# Antibody replacements against ribosomal protein uL29

The target was uL29 from Chloroflexota, a protein of the large ribosomal subunit. The antibody Fv sat on its N-terminal helices and the short loop between them, a surface rich in acidic side chains. All structures and binding effects below came from a predictive model, not from laboratory measurement.

Target sequence: MTDIGKVRELSDTELEQALRDAKQDLWSARFALSTRQLNDTSTIPQTRRRIARILTVQRERLTPQAASATRKSA

Starting Fv: VH: DVQLQESGPGLVKPSQSLSLTCSVTGYSITSLFNWNWIRQFPGNKLEWMGYIDYRGYTSYNPSLKNRVSITRDTSKNQFFLKLNSVTAEDTARYYCTRPGYSSSYWGQGTLVTVSA VL: DIVMTQSQKFMSTSVGDRVSITCKASQNDDGEVAWYQQKPGQSPKLLIYSTSRRHTGVPDRFTGSGSGTDFTLTINNMKSEDLADYFCQQKNVNSITFGAGTKLELK

In silico complex, binder last:
């Protein structure tokens, strides 16, 4: 299971490729489950978590300083 | 943390093949990232040669005219460069690298001289 | 294929100067642009990524800017330790391309 720290090191191109790969893995795992060929059922939730981490990093790059900036407000 | 180390012969004769190994510690080459070879010529010009990605797929610089291949041994956490039909123009310092968004890891580089 | 052009191979400068190194991409493909610093006997070191973001530990005097096809690395208050070769780099889906480099020298 890849932690989010390493996902944050991916280039934008690598991040998009990893997302496409993870979505394909999820589809394949769901197909294997529906045909009773999936031996390790933890594959589906693990792949969903991987997708969620990738999406989280993509969102962070769209708003990189909004959540972590030191604010000075009245 | 992630470390990369090149190894291989420093002298290769023209028309032979150049073969190098990159040994990676601190991260599995099957987990994420593209695992790259980059060379630097006399005069400091840098040329990207290609990568093998975490799933084992490759992409190569088309200017190398299909002379290059990159493979891996996942059990040793190593990836390899092979460059066929070398000439003196292939004399360079060869680096294995893991580029990324906010970080970039490079080996120390290994000099390969192509000479009779 | 993208070509990254650094039109100045050498730049003469003095300590304390503001120095701007330029890099032009042959086309705008929204690839990632980075800048590397290399001193003699060392591997290239990442300086700027994503056009304008400093790598960890890079001093504030280094700034990156640009958009489209035109990119600039600026060194404010140049110091003697900044004398080095500087390379721009673009990454896209299938490739990595470097500029030919710009060497900073003392006047």
């Amino acid at each position: 299971m890849t932690d989010i720290g390493k996902v944050r090191e991916l280039s934008d191109t690598e991040l998009e490729q990893a997302l496409r790969d993870a979505k394909q893995d999820l589809w394949s795992a769901r197909f294997a489950l529906s045909t009773r060929q999936l031996n390790d059922t933890s594959t589906i939730p693990q792949t969903r978590r991987r997708i969620a981490r990738i999406l989280t990093v993509q969102r962070e790059r769209l708003t990189p300083q909004a959540a972590s900036a030191t604010r000075k407000s009245a | 943390d992630v470390q990369l180390q090149e190894s291989g012969p420093g002298l290769v004769k023209p028309s032979q093949s150049l073969s190098l190994t990159c040994s990676v510690t601190g991260y599995s080459i099957t987990s994420l990232f593209n695992w790259n070879w980059i060379r630097q010529f006399p005069g400091n010009k840098l040329e990207w040669m290609g990568y093998i990605d975490y799933r084992g797929y490759t992409s190569y610089n088309p200017s190398l005219k299909n002379r290059v291949s990159i493979t891996r041994d996942t059990s040793k956490n190593q990836f390899f460069l092979k460059l066929n039909s070398v000439t003196a123009e292939d004399t360079a310092r060869y680096y294995c690298t893991r580029p990324g968004y906010s970080s970039s890891y490079w080996g120390q580089g290994t000099l390969v001289t192509v000479s009779a | 294929d993208i070509v990254m052009t650094q039109s100045q191979k050498f730049m003469s400068t003095s300590v304390g100067d503001r120095v701007s190194i330029t890099c032009k991409a042959s086309q705008n493909d929204d690839g990632e642009v980075a800048w590397y610093q290399q001193k003699p006997g060392q591997s290239p070191k990442l300086l700027i990524y994503s056009t304008s973001r400093r790598h960890t530990g890079v001093p504030d005097r280094f700034t990156g800017s640009g958009s489209g096809t035109d990119f600039t690395l600026t060194i404010n208050n140049m110091k003697s330790e900044d004398l080095a070769d500087y390379f721009c780099q673009q990454k896209n889906v299938n490739s990595i391309t470097f500029g030919a480099g710009t060497k900073l020298e003392l006047k």

H: and L: mark the antibody's heavy and light chains, each numbered sequentially, and residues without a prefix belong to the target. Each mutant was made from, and compared with, the best design so far, called the parent.

## Heavy-chain loops and the acidic surface

H:Y54R/H:P99D/H:Y101M ranked worse than the starting design. In the parent, H:Tyr54 hydrogen-bonded to Asp21, while H:Tyr101 made a backbone hydrogen bond with Glu9 and lay against Arg61. The mutant had no reliable pose, but an aspartate near Glu14 may have added repulsion.

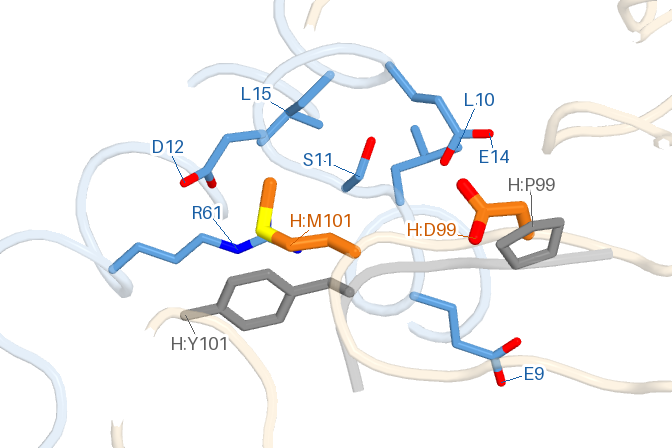
H:Y101M and H:P99D overlaid on the parent's pose near Glu9, Glu14 and Arg61, with old side chains gray, new ones orange and target residues blue. Throughout, dashed lines are the polar contacts of just the one model drawn; some don't hold up in repeat predictions, and the text doesn't count them.

H:Y27F/H:R55I/L:E32I was predicted to weaken binding and could not be placed with confidence. H:Tyr27 had rested on Lys6, and L:Glu32 had bonded to the Asp12 backbone. Isoleucine could not reproduce the salt bridge from H:Arg55 to Asp25, one plausible cost.

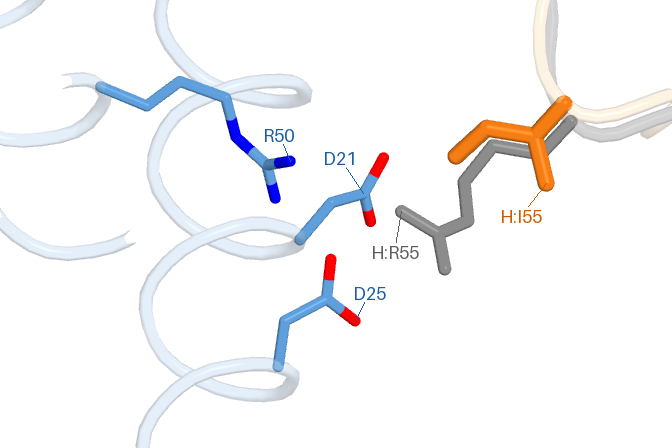
H:R55I overlaid on the parent's pose beside Asp21, Asp25 and Arg50.

With H:F33H/H:D53N/H:Y101R, the modelled interaction got much stronger, and this became the parent. H:His33 gave up the phenylalanine's Lys6 contact but kept Glu9 and Leu10 and gained a hydrogen bond to Glu14. H:Arg101 preserved the backbone bond to Glu9, despite lying near the like-charged Arg61, and H:Asn53 made no stable contact. Removing an acid and adding a base probably suited this surface, although no replacement was tested alone.

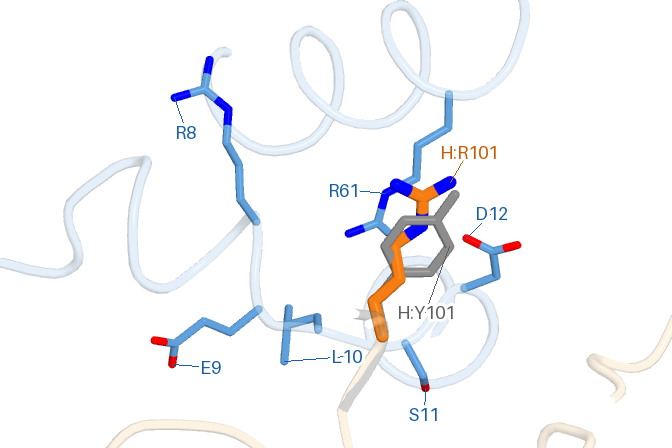
H:Y101R beside Glu9, Asp12 and Arg61.

H:L32I/H:R98L/H:R101A ranked far worse and had no dependable pose. H:Leu32 had covered Thr2, Lys6 and Leu10. The likelier loss was the two arginines, one of which, H:Arg98, had formed a salt bridge with Glu9.

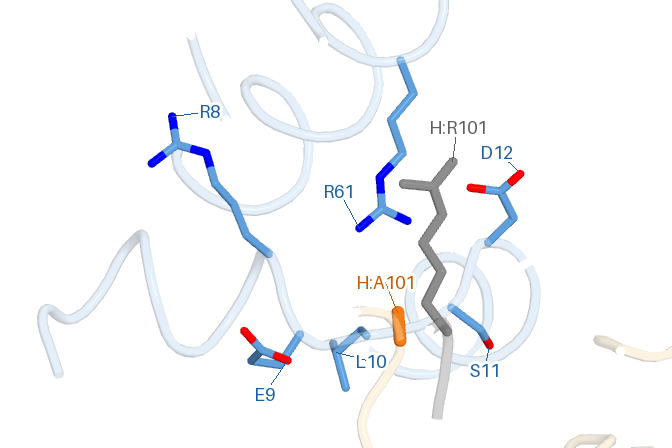
H:R101A near Glu9, Asp12 and Arg61.

## Around Glu14 and Gln17

H:N34H/H:P99L was predicted to improve binding and was carried forward. H:His34 kept the backbone bond to Glu14, added packing against it and hydrogen-bonded to Gln17. H:Leu99 only grazed Ser11 and Glu14. In this new parent, H:Arg101 also formed a salt bridge with Asp12.

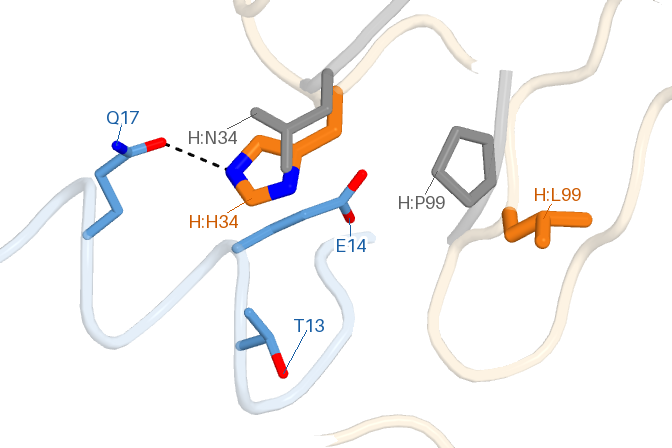
H:N34H and H:P99L near Thr13, Glu14 and Gln17.

H:H34Y/H:Y51T was predicted to destabilize the complex greatly. H:Tyr34 reached Leu10 and the Glu14 backbone but lost the Gln17 bond, and H:Thr51 lost a faint Gln17 contact. H:His33 also let go of Glu14, which paired with L:Lys91 instead. The larger ring may have disrupted its neighbor's hydrogen bond.

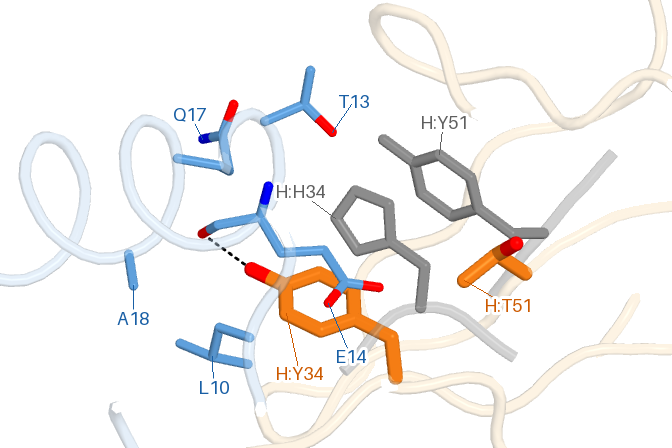
H:H34Y and H:Y51T near Leu10, Glu14 and Gln17.

## CDR-H3 and the light chain at the target's loop

H:Y54F/H:G100R/L:K91R ranked far worse, leaving no trustworthy pose. Phenylalanine lacked the hydroxyl that had bonded to Asp21, and L:Lys91 had only brushed Ser11 and Thr13. H:Gly100 had lain close to Glu9, Leu10, Ser11 and Glu14, where arginine may have been too bulky despite its suitable charge.

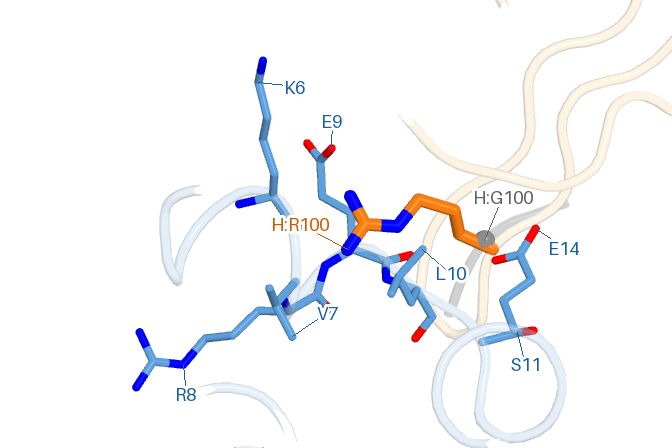
H:G100R overlaid on the parent's pose near Glu9, Leu10, Ser11 and Glu14.

H:N53R/H:G100N/L:N92R left predicted binding about the same, so the parent stayed. H:Arg53 traded a hydrogen bond to Gln17 for packing there and a salt bridge with Asp21. L:Arg92 lost the backbone bond to Thr13, while L:Glu32 gained a bond to that residue, so gains and losses may have cancelled. H:Asn100 fitted with only light contacts, showing that glycine was not indispensable.

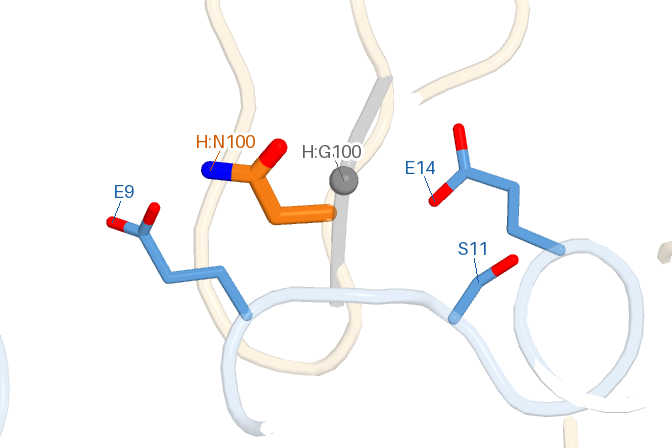
H:G100N near Glu9, Ser11 and Glu14.

For H:R98G/H:G100V/H:R101L, the modelled interaction got much weaker and the pose became uncertain. The replacements removed the arginines that had paired with Glu9 and Asp12, and put a branched side chain where space was probably limited.

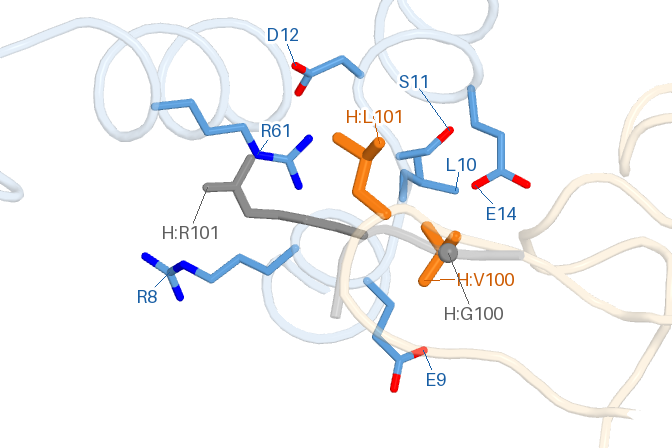
H:R101L and H:G100V overlaid on the parent's pose near Glu9, Asp12 and Arg61.

H:G100Y/H:R101N/L:E32T was predicted to impair binding severely, again without a credible pose. Asparagine could not supply the charge that had faced Asp12, and threonine probably fell short of the Asp12 backbone that L:Glu32 had reached. A tyrosine at H:100 may also have crowded the loop.

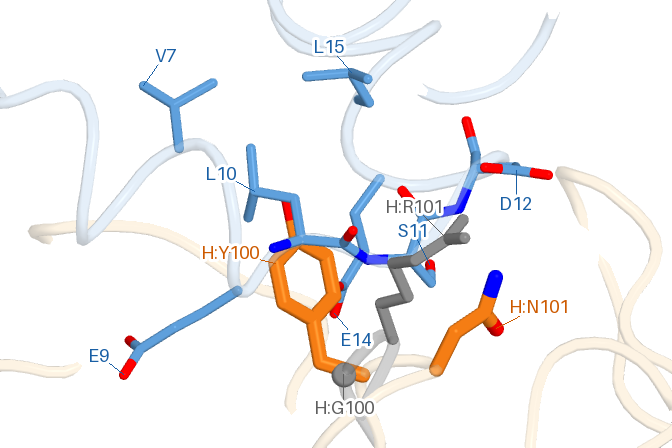
H:R101N and H:G100Y overlaid on the parent's pose near Glu9, Ser11 and Asp12.

## CDR-H1 and CDR-H2 along the helices

H:L32H/H:H34N ranked better and became the parent. H:His32 lay against Lys6 and Leu10 without the leucine's Thr2 contact. The restored H:Asn34 kept only the backbone bond to Glu14. These shrinking contacts did not explain the gain, but they showed that the histidine's bond to Gln17 was dispensable.

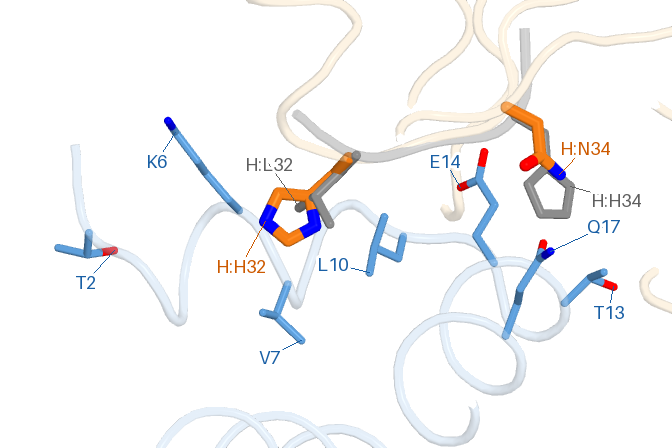
H:L32H and H:H34N near Lys6, Leu10, Glu14 and Gln17.

H:Y51F/H:N53D was predicted to weaken binding greatly, and the Fv adopted a different pose. H:51 had no stable target contact before or after, and H:Asn53 had only skimmed Gln17. A negative charge near the acidic helix may have been unfavorable, though the lost tyrosine hydroxyl could also have mattered.

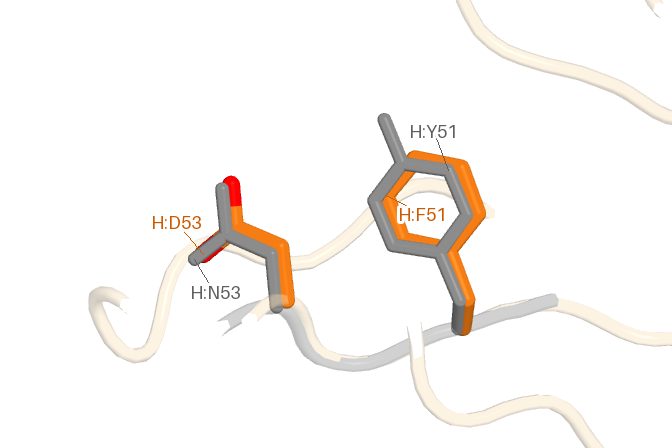
H:N53D and H:Y51F with the parent laid onto the new pose, and no target residue close enough to draw.

H:S31A/H:N53S/H:R101K ranked about level with the parent and was not kept. H:Ala31 lost a slight Lys6 contact, and as the pose shifted, H:Ser53 took over the Asp21 hydrogen bond from H:Tyr54. H:Lys101 retained both the Glu9 backbone bond and the Asp12 salt bridge, suggesting that either long, basic side chain could serve there.

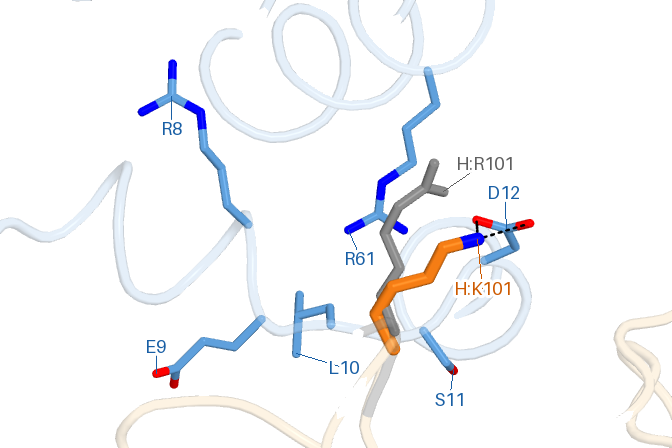
H:R101K beside Glu9, Ser11, Asp12 and Arg61.

## Lys6, Glu9 and Asp21

H:Y27K/H:S103Q ranked far worse. H:Tyr27 had rested on Lys6 and H:Ser103 had lightly touched Glu9, but neither new residue held a contact. The pose moved, breaking the H:Arg98 salt bridge and the L:Glu32 bond to Asp12. Repulsion between the lysines or crowding by glutamine could have caused this.

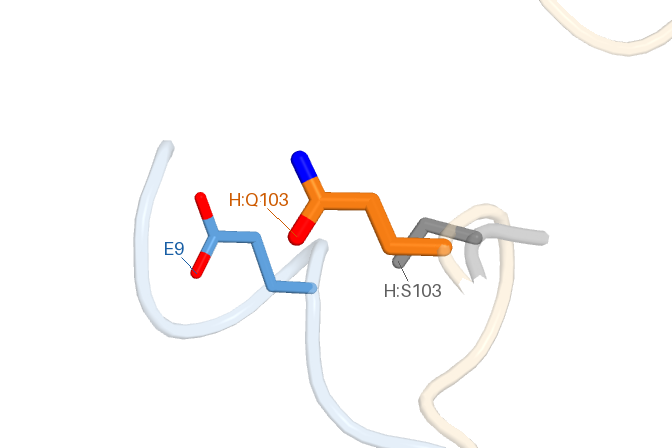
H:S103Q near Glu9.

With H:S31P/H:N53L/H:Y54T, the modelled interaction got far weaker and no clear pose emerged. H:Ser31 and H:Asn53 had made only marginal contacts. Threonine was probably too short to replace the H:Tyr54 bond to Asp21, and proline may have strained CDR-H1.

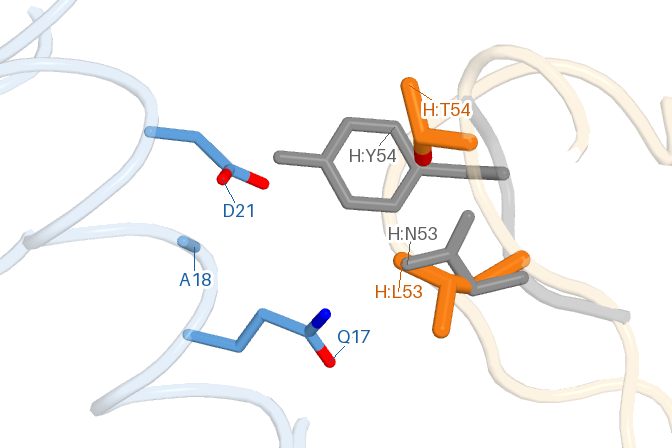
H:Y54T and H:N53L overlaid on the parent's pose near Gln17, Ala18 and Asp21.

H:R98T/H:G100F was predicted to destabilize the complex markedly, with no convincing placement. It removed the arginine paired with Glu9 and put a large ring where glycine had skirted Glu9, Ser11 and Glu14. Either could have been responsible.

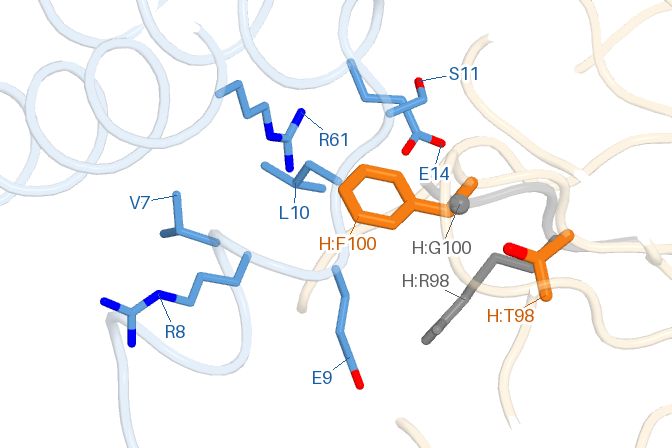
H:G100F and H:R98T overlaid on the parent's pose near Glu9, Ser11 and Glu14.

## What the target wants from a binder

The best design carried H:L32H/H:F33H/H:D53N/H:P99L/H:Y101R. It ranked far better than the start, and its interface was predicted with confidence.

Final Fv: VH: DVQLQESGPGLVKPSQSLSLTCSVTGYSITSHHNWNWIRQFPGNKLEWMGYINYRGYTSYNPSLKNRVSITRDTSKNQFFLKLNSVTAEDTARYYCTRLGRSSSYWGQGTLVTVSA VL: DIVMTQSQKFMSTSVGDRVSITCKASQNDDGEVAWYQQKPGQSPKLLIYSTSRRHTGVPDRFTGSGSGTDFTLTINNMKSEDLADYFCQQKNVNSITFGAGTKLELK

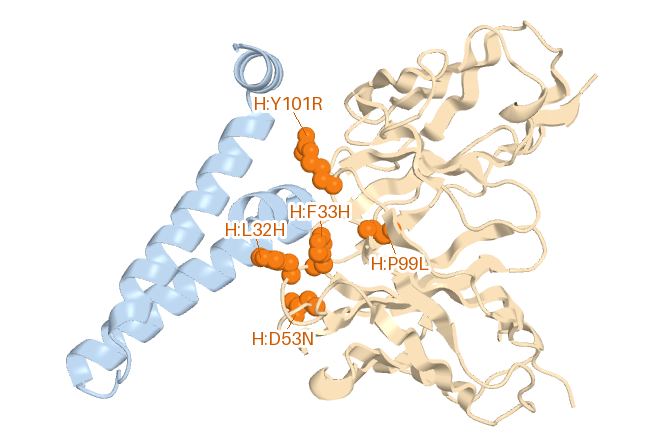
The whole final complex, with the target pale blue, the binder pale orange and side chains differing from the start as orange spheres.

The predictions favored basic side chains facing the target's acids: H:Arg98 at Glu9, arginine or lysine at H:101 near Asp12, and H:Arg55 at Asp21 and Asp25. Hydrogen bonds came from H:His33 and the H:34 backbone at Glu14, and from H:Tyr54 at Asp21. The rings of H:Tyr27 and H:His32 covered Lys6, with the histidine also reaching Leu10, while L:Glu32 and L:Asn92 held Asp12 and Thr13.

The predictions disfavored stripping those positive charges, adding aspartate at H:53 or H:99, placing tyrosine at H:34, and putting large or branched residues at H:100, where glycine and asparagine both fitted. Every mutant combined replacements, so these preferences remained inferences about the individual positions.